Changing a Minibinder Against the Methyltransferase RsmG, One Variant at a Time

The target is the 16S rRNA (guanine(527)-N(7))-methyltransferase RsmG from Parasutterella secunda; the sequence shown may be one domain of it.

Target sequence: MDGIVGVMMFFLDQKRLQEGIKELNLSASDKQLQMLDKYSELLFKWNKTYNLTAITDKDDVLTHHILDSLSVVNVFKNYLAPNGSMLDVGSGGGLPAIPIAIMLPNCKVSMVETVGKKAAFLRQVTLNLKLTNVQVFHERVENLNHPPFDVISSRAFSSLKNFIDLSKHLLKEDGYWLALKGQKPEAELKEIKNVVSIIVQEVKVPFLNENRNIVMVKNE

Starting minibinder, 88 residues: MEELKKLLEEFKEAQEAFEKNPESQELKDDTEEARMDFAEKFAEVFGEFLPKETKPADPAYMSGKEAAEGYKEAYERIKKYLEKKLSQ

Predicted structure:
């Protein structure tokens, strides 16, 4: 078996990937590792086509996209019930939603994306990886009509207040918004009203020395 | 070529509107869509991708103001690159 694995060509550095997964107190099956690798290859090609980011190196895809996304999986797991549902808003290339869907196959992971070419990419990924727990909506979140979710997340929304206001109709009464931020958004936090609690948790990304924070907001 | 220049003008107008209202998610999405439409057409017309130096900063983890500045810088670099390419 090891000889067969050693012959397989991987896009990602498998040693560093598995070291990062272990550092995050996660485990991944061989199938999950292969899915992360295939997703990374698709994402890399997609980024080249559309000139989306300065990240053009395989090693940077591993750290800045994959391990960055995996760093939030255990936090999301704490807020999802077993077999819980989440909505990621403005999903872009699927970070962190696709890695979460890979790592948490029993949770339903929906993505809503306004930009047509991004929604098309997410559907391509879903089909290529045969992700049965994923659904992609090409809509504005404020216009989405869907049963409410346990968790609503965003990474690239323009403001925390707008994220909450535009998605509130999609959140369960006991549900949480999880906003992914680089720096602690102290000024934006002051604008949030009519919520039960706000918690800011710093996360560490393996091999990456950059600030990462999750803002967890419980609905009223 | 006419379509490419039209798409560049659309990207210019979108990023300028977003710069004036950087908290608008709609304007941010419009700007990204316009940018991607241009990038796709550029690749179709020239058979090559836009160069690394024209890539926007990743807007993930950025404030709306930071993202708006990033799109403005990307537009200016793309405009300059296209002008240089057309003069050859």

Everything below, structures and outcomes alike, is computed by a model that judges the interface, and nothing has been measured in a laboratory.

1. The first variant carries Asp29Gly + Glu33Arg, both on the binder's helix 2. In the parent, meaning the best design so far, Asp29 hydrogen-bonds to the target's Thr114 and forms a salt bridge with its Arg140, while Glu33 rests against Val115. It is through Asp29Gly + Glu33Arg that the binder is modified, and its predicted affinity for the target falls sharply. The parent stays as it was. The model no longer settles on a reliable placement for the binder, so the new contacts cannot be read. Glycine has no side chain to replace the lost acid, which may contribute, but the two mutations are not separated.

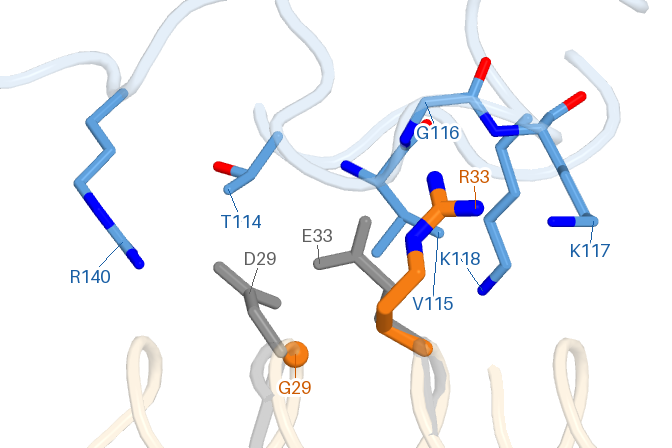
Close-up of Asp29Gly + Glu33Arg near the target's Thr114, Val115 and Arg140, with the old side chains in gray, the new ones in orange and the target's residues in blue. Each close-up shows one of several predicted models, with close polar atoms joined by dashes; the text goes by what most predictions agree on, which may be fewer bonds.

2. The next variant joins Arg35Thr + Met36Tyr, neighbors on helix 2. Arg35's side chain hydrogen-bonds to the backbone of the target's Tyr50 and Asn51 and also lies against Leu52. Met36 sits among Trp46, Tyr50, Leu52, Lys117 and Lys118. In the model, Arg35Thr + Met36Tyr renders the binder no more or less sticky toward the target, and the parent is kept. Thr35 still touches Leu52 but loses the hydrogen bonds. Tyr36 keeps most of methionine's neighbors, trading Leu52 for Val115. Both are sizable side chains with nonpolar surface, which probably helps explain the small net effect.

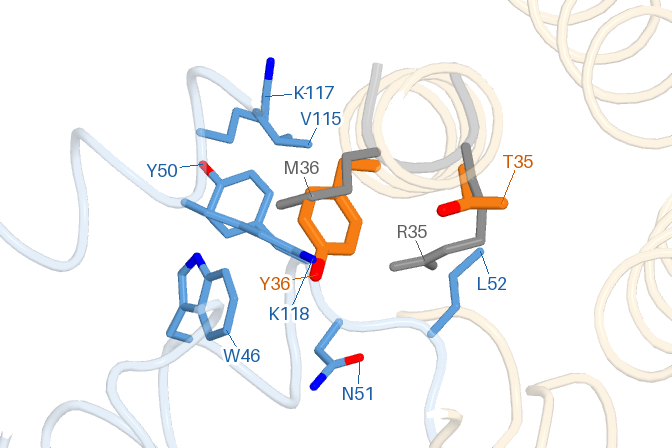
Close-up of Arg35Thr + Met36Tyr beside the target's Trp46, Tyr50, Leu52, Val115 and Lys117.

3. Three mutations come together here: Ala43Glu, Lys55Ala and Asp58Glu. Ala43, on helix 2, has no lasting contact with the target. In the loop that follows, Lys55 lies along Asn51, Thr53, Ala54 and Thr56, and Asp58 rests on Thr53. It seems that the Ala43Glu + Lys55Ala + Asp58Glu variant binds the target more strongly than the parent, by the model's estimate. It becomes the new parent, and all three mutations are carried forward. Yet Glu43 only grazes Thr49, Ala55 keeps just Asn51 and Thr53, and Glu58 stays on Thr53. These contacts do not explain the gain, and no single mutation can be credited.

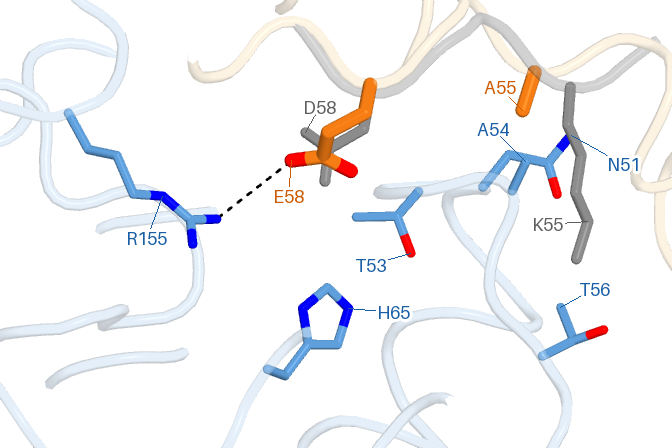
Close-up of Lys55Ala + Asp58Glu near the target's Asn51, Thr53, Ala54 and Thr56.

4. This variant pairs Asp37Glu on helix 2 with Tyr61Glu in the loop. Asp37 forms a salt bridge with the target's Lys117. Tyr61 hydrogen-bonds to Asp68 and packs against Arg155, Lys181, Gly182 and Arg212. It is through Asp37Glu + Tyr61Glu that the binder is modified, and its predicted affinity for the target falls by a large margin. The parent is unchanged. Glu37 still touches Lys117, but without the salt bridge, and the binder's Glu40 loses its packing on that same lysine. Glu61 makes only slight contact with Lys181. The loss of tyrosine's broad packing surface is a likely factor, though the pair is not separated.

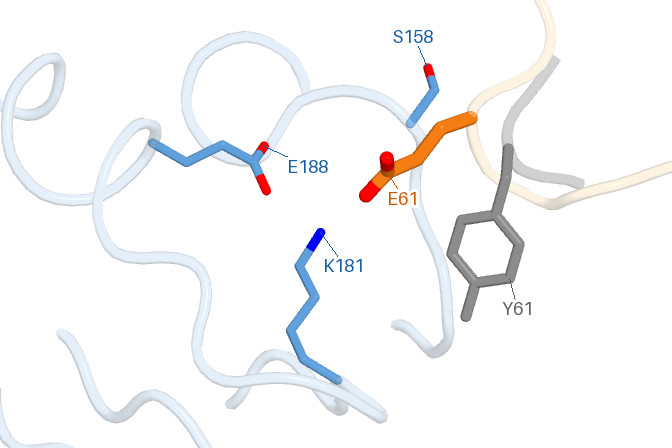
Close-up of Tyr61Glu near the target's Ser158, Lys181 and Glu188, with the old binder laid onto the new pose.

5. A single mutation, Ala60Val, enlarges a small loop residue that rests against the target's Arg155. In the model, Ala60Val renders the binder no more or less sticky toward the target, so the parent remains. Val60 touches the same arginine and nothing new. The extra nonpolar bulk appears to fit without finding another partner.

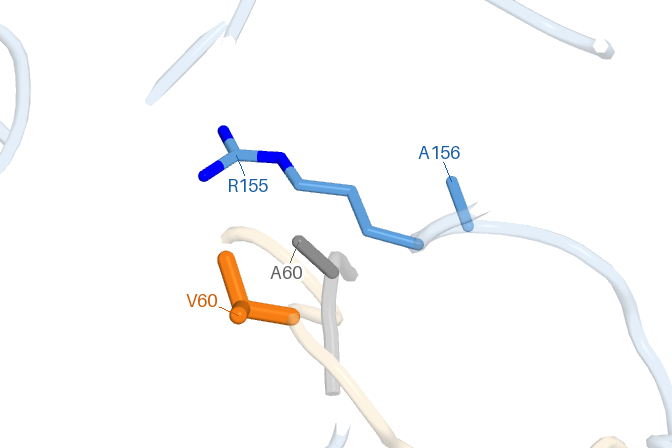
Close-up of Ala60Val near the target's Arg155 and Ala156.

6. Leu50Gln + Ala60Ile changes two loop positions. Leu50 packs on the target's Asn51, and Ala60 again on Arg155. It seems that the Leu50Gln + Ala60Ile variant binds the target less strongly than the parent, according to the prediction, and the parent stays. Ile60 keeps its contact with Arg155, whereas Gln50 hardly meets Asn51, and the neighboring Phe49 of the binder loses both Lys48 and Thr49. The more polar glutamine may hold this stretch less well than leucine, but the variant does not prove which mutation is responsible.

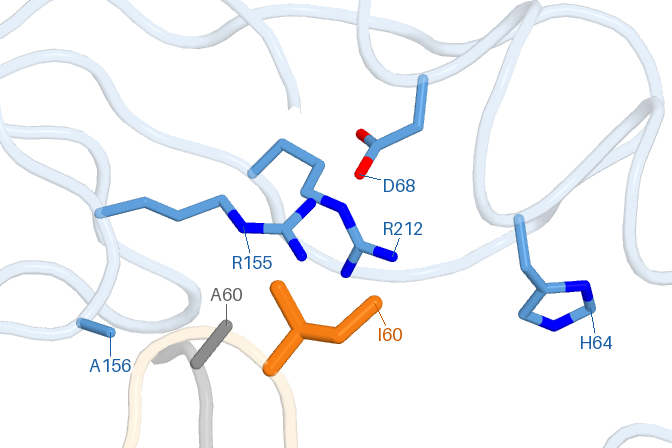
Close-up of Ala60Ile among the target's His64, Asp68, Arg155, Ala156 and Arg212.

7. Ala55Gly trims the loop alanine that arrived in the third variant, which packs on the target's Asn51 and Thr53. It is through Ala55Gly that the binder is modified, and its predicted affinity for the target holds steady; the parent is retained. Gly55 merely brushes Asn51, and the binder's Thr54 loses a hydrogen bond to that residue. Elsewhere, the binder's Lys28 gains packing on Ser158. The methyl group of Ala55 probably contributes little by itself.

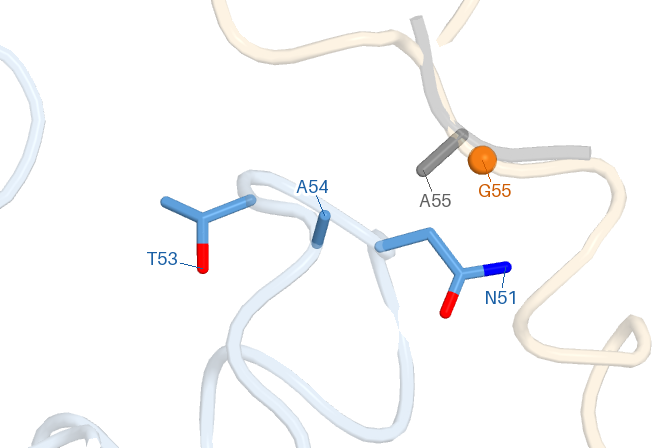
Close-up of Ala55Gly near the target's Asn51, Thr53 and Ala54.

8. Three mutations follow: Glu33Ala on helix 2, with Lys52Phe and Ala55Arg in the loop. Glu33 packs on the target's Val115, Lys52 lightly touches Asn51, Ala54 and Thr56, and Ala55 rests on Asn51 and Thr53. In the model, Glu33Ala + Lys52Phe + Ala55Arg renders the binder less sticky toward the target, and the parent stands. This happens despite new contacts: Phe52 packs on Asn47, Asn51 and Thr56, and Arg55 hydrogen-bonds to Asn51 and to the backbone of Asn51 and Thr53. Against that, Ala33 only skims Val115, the binder's Met36 loses Leu52 and its Ala39 loses Tyr50. The larger loop side chains may disturb the helix contacts, but the cause is unresolved.

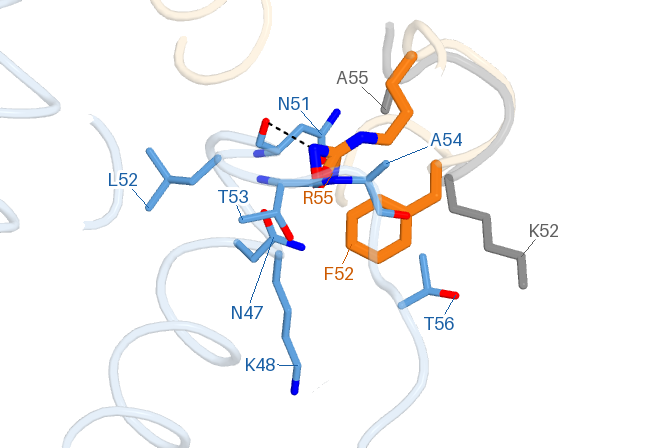
Close-up of Lys52Phe + Ala55Arg near the target's Asn47, Asn51, Thr53 and Thr56.

9. Gln25Met + Ala60Arg spans the start of helix 2 and the later loop. Gln25's side chain hydrogen-bonds to Ser158, both side chain and backbone, and packs on Phe157. Ala60 rests on Arg155. It seems that the Gln25Met + Ala60Arg variant binds the target about as strongly as the parent, as far as the model can tell, and the parent is kept. Met25 has only light contact with Arg140 and Ser158, since its side chain cannot replace glutamine's hydrogen bonds, and Arg60 places a positive charge close to that of Arg155. Neither change looks helpful, so the contacts do not explain the steady result.

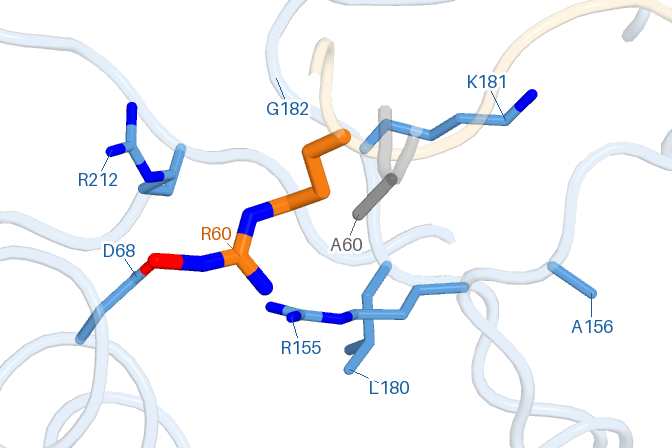
Close-up of Ala60Arg near the target's Asp68, Arg155, Lys181 and Arg212.

10. Next comes Glu40Met on helix 2 with Glu58Pro in the loop. Glu40 forms a salt bridge with the target's Lys117, hydrogen-bonds to Tyr50 and packs on both. Glu58 packs on Thr53. It is through Glu40Met + Glu58Pro that the binder is modified, and its predicted affinity for the target falls. The parent does not change. Met40 still packs on Tyr50 and Lys117, but it has no charge to pair with the lysine, a probable part of the loss. Pro58 keeps no lasting contact, so it may share the blame.

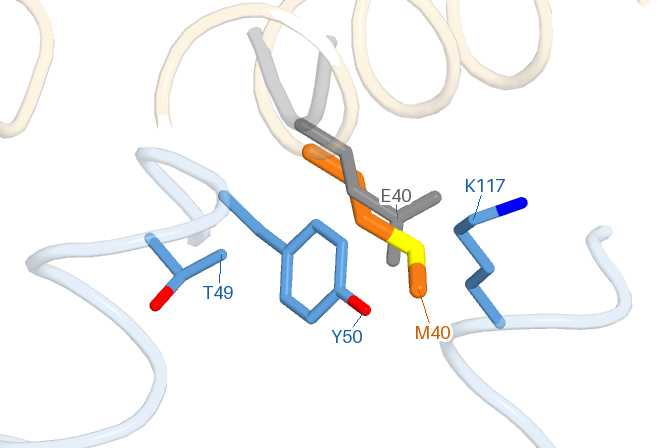
Close-up of Glu40Met near the target's Thr49, Tyr50 and Lys117.

11. Ser63Asp acts alone, on a loop residue just before helix 3 that has no steady contact with the target. In the model, Ser63Asp renders the binder stickier toward the target, and the variant becomes the new parent, with Asp63 carried forward. Asp63 only grazes the target's Ser158 and Glu188. Because Glu188 is itself acidic, simple charge attraction to it cannot be the reason, and the contacts leave the gain unexplained. As the only mutation here, though, it can be credited with the predicted change.

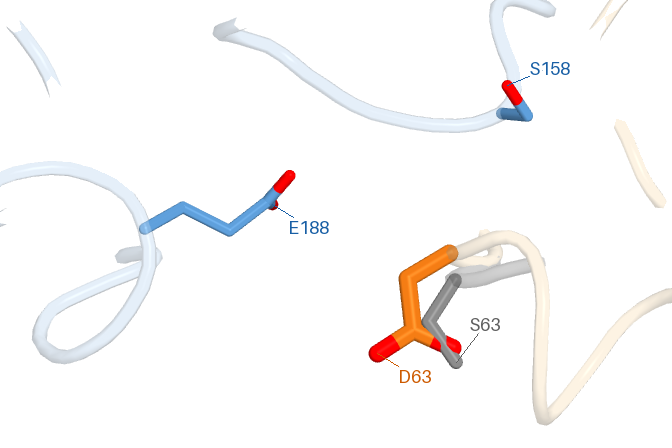
Close-up of Ser63Asp near the target's Ser158 and Glu188.

12. Phe49His + Tyr61Leu alters two loop residues. Phe49 packs on the target's Lys48 and Thr49. Tyr61 hydrogen-bonds to Asp68 and spreads over Arg155, Leu180, Lys181, Gly182 and Arg212. It seems that the Phe49His + Tyr61Leu variant binds the target far less strongly than the parent, in the model's view, so the parent holds. His49 keeps Lys48, adding a hydrogen bond to its backbone, but gives up Thr49. Leu61 scarcely reaches Arg155. Farther away, the binder's Glu23 and Gln25 lose hydrogen bonds to Ser158. The smaller contact surface at both positions is a plausible cause, with the shares unknown.

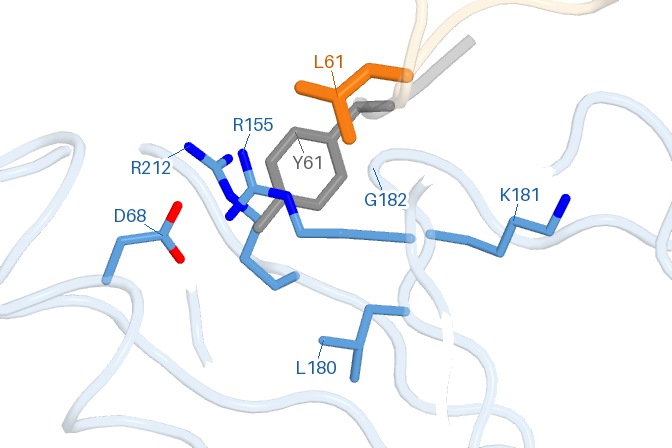
Close-up of Tyr61Leu near the target's Asp68, Arg155, Lys181, Gly182 and Arg212.

13. Tyr61Leu returns, now beside Arg35Leu on helix 2. Arg35 hydrogen-bonds to the backbone of the target's Tyr50 and Asn51 and packs on Leu52; Tyr61 has the contacts just described. It is through Arg35Leu + Tyr61Leu that the binder is modified, and its predicted affinity for the target rises. This is the new parent, and both mutations are carried forward. Leu35 keeps Leu52, a pairing of nonpolar side chains that may suit this spot, and the binder's Glu32 now touches Leu52 too. Leu61 this time packs on Gly182 and Arg212. Leucine at 61 is therefore tolerable in the right company, which casts some suspicion on Phe49His in the previous variant.

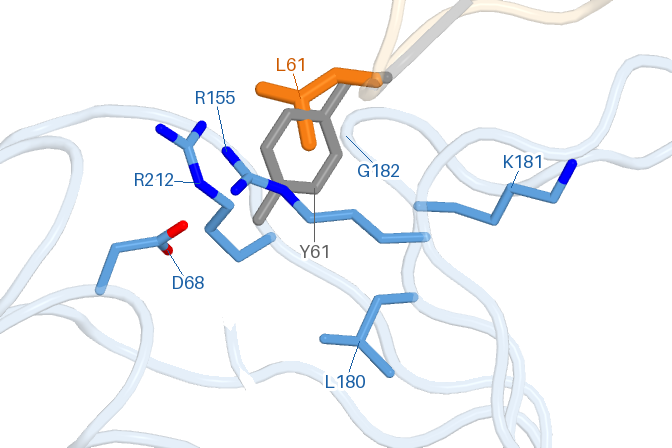
Close-up of Tyr61Leu beside the target's Arg155, Gly182 and Arg212.

14. Glu33Ala comes back with Lys52Leu. Glu33 packs on the target's Val115, and in the current parent Lys52 forms a salt bridge with Asp57. In the model, Glu33Ala + Lys52Leu renders the binder much less sticky toward the target, and the parent remains. Ala33 hardly touches Val115. Leu52 moves to Thr56 and, being uncharged, cannot pair with Asp57, a likely contribution to the loss. The binder's Leu35 and Glu32 also lose Leu52. A new salt bridge from the binder's Glu58 to Arg155 does not make up the difference.

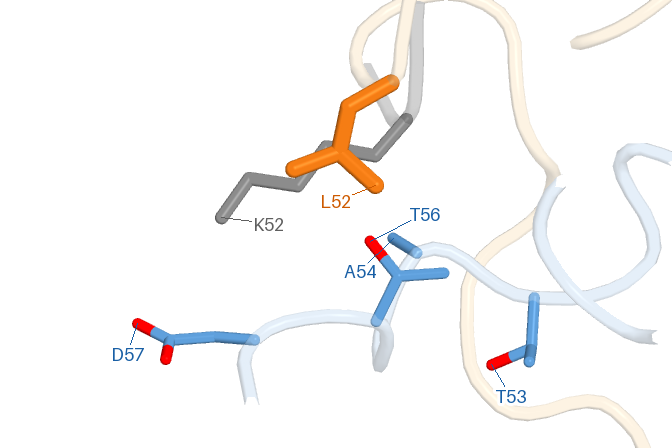
Close-up of Lys52Leu near the target's Thr53, Ala54, Thr56 and Asp57.

15. Ala60Ser places a small polar side chain against the target's Arg155, where alanine simply packs. It seems that the Ala60Ser variant binds the target about as strongly as the parent, by prediction, and the parent is kept. Ser60 retains the packing and adds a hydrogen bond to Arg155. That one bond apparently brings little net benefit, perhaps because polar groups also interact well with water.

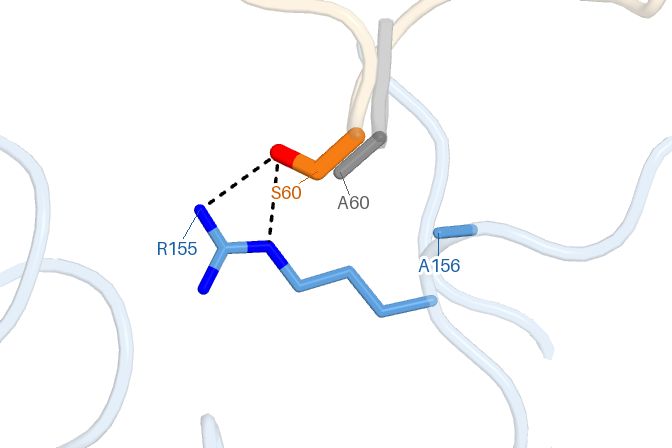
Close-up of Ala60Ser near the target's Arg155 and Ala156.

16. Pro56Leu + Pro59Asn removes two loop prolines. Pro56 packs on the target's Leu52 and shares a backbone hydrogen bond with Ala54; Pro59 lightly touches Leu52. It is through Pro56Leu + Pro59Asn that the binder is modified, and its predicted affinity for the target falls steeply. The parent is untouched. The binder shifts in its modeled position, neither new residue keeps a steady contact, and the binder's Glu23 loses its backbone hydrogen bonds to Ser158 and Asn162. Proline restricts a chain's flexibility, so the loop may have lost a useful constraint, though the two sites are not separated.

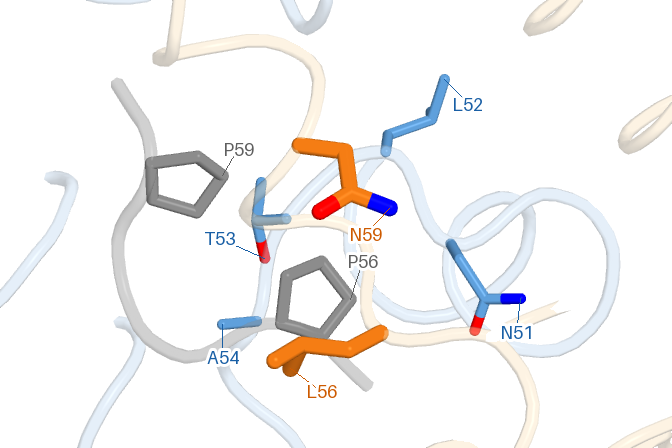
Close-up of Pro56Leu + Pro59Asn near the target's Asn51, Leu52, Thr53 and Ala54.

17. Glu23Asp + Ala57Gln changes two residues whose backbones do much of the work. Glu23's backbone hydrogen-bonds to the target's Ser158 and Asn162, while its side chain lies near the acidic Glu191. Ala57's backbone bonds to Thr53 and Ala54. In the model, Glu23Asp + Ala57Gln renders the binder no more or less sticky toward the target, and the parent stays. All those backbone bonds survive, which probably explains the tolerance. Asp23 loses packing on Ser159, and the binder's Glu58 gains a salt bridge with Arg212.

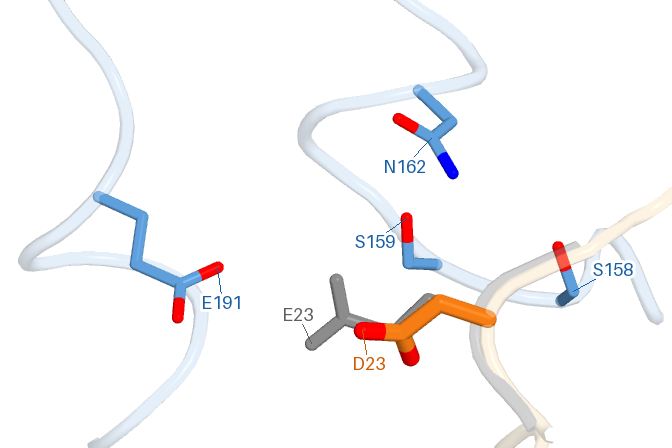
Close-up of Glu23Asp near the target's Ser158, Ser159, Asn162 and Glu191.

18. The last variant combines Asp29Glu on helix 2 with Phe49Pro in the loop. Asp29 hydrogen-bonds to the target's Thr114, packs on Val115 and sits near the acidic Glu113. Phe49 packs on Lys48 and Thr49. It seems that the Asp29Glu + Phe49Pro variant binds the target less strongly than the parent, on the model's reckoning, so the parent is final. Glu29 keeps packing on Thr114 and Val115 and gains a salt bridge with Arg140, but loses the hydrogen bond. Pro49 only brushes Lys48. Losing the large aromatic side chain is a reasonable suspect, not an isolated cause.

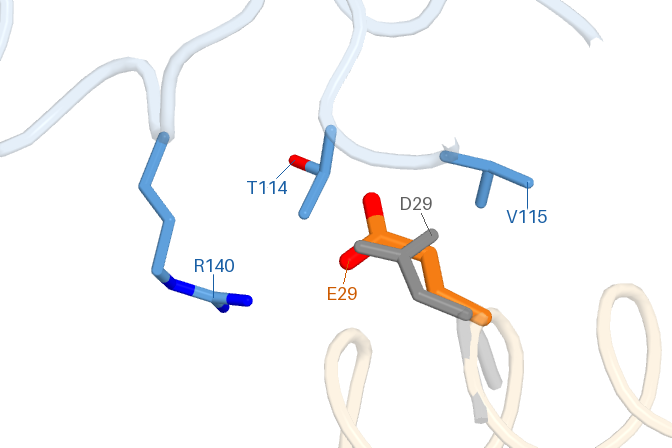
Close-up of Asp29Glu near the target's Thr114, Val115 and Arg140.

The best design overall is the thirteenth variant, predicted to bind far better than the start. It carries Arg35Leu, Ala43Glu, Lys55Ala, Asp58Glu, Tyr61Leu and Ser63Asp.

Final minibinder: MEELKKLLEEFKEAQEAFEKNPESQELKDDTEEALMDFAEKFEEVFGEFLPKETAPAEPALMDGKEAAEGYKEAYERIKKYLEKKLSQ

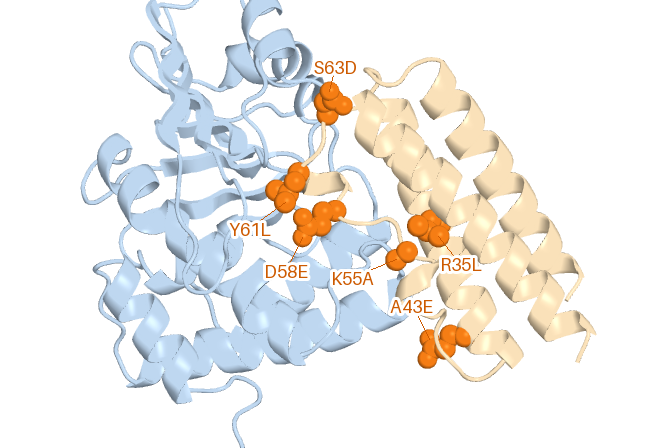
The whole final complex, with the target in pale blue, the binder in pale orange and the side chains that differ from the start as orange spheres.

What does this target want from a binder? The predictions favor an acidic helix 2 facing the target's basic Lys117, Lys118 and Arg140. In the final model, Glu26, Glu32, Asp37 and Glu40 all form salt bridges there. Replacing Glu40 with methionine, or lengthening Asp37 to glutamate, appears only in losing variants, each with a second mutation. Asp29 and Glu33 also look worth keeping, since every change tried at either one accompanies a loss, but none was tested alone.

Between these acids, nonpolar side chains suit the patch around the target's Leu52: leucine at 35 belongs to a winning pair, and methionine at 36 can become tyrosine, alongside Arg35Thr, at no predicted cost. In the loop, the predictions favor a large aromatic at 49, leucine at 50, lysine at 52 and prolines at 56 and 59, again with doubt because their replacements were always paired. Position 61 accepts tyrosine or, in suitable company, leucine; glutamate there is best avoided.

Some positions are forgiving. At 60, valine and serine alone change little. At 55, alanine or glycine serves, while arginine occurs in a losing trio. At 23 and 57, the backbone makes the key bonds, so modest side-chain changes are tolerated together. Aspartate at 63 is the one gain tied to a single mutation, though its contacts do not show why.

The broader lesson is that new contacts alone do not promise a better design. Those that come at the expense of established packing or charge pairing can accompany a predicted loss.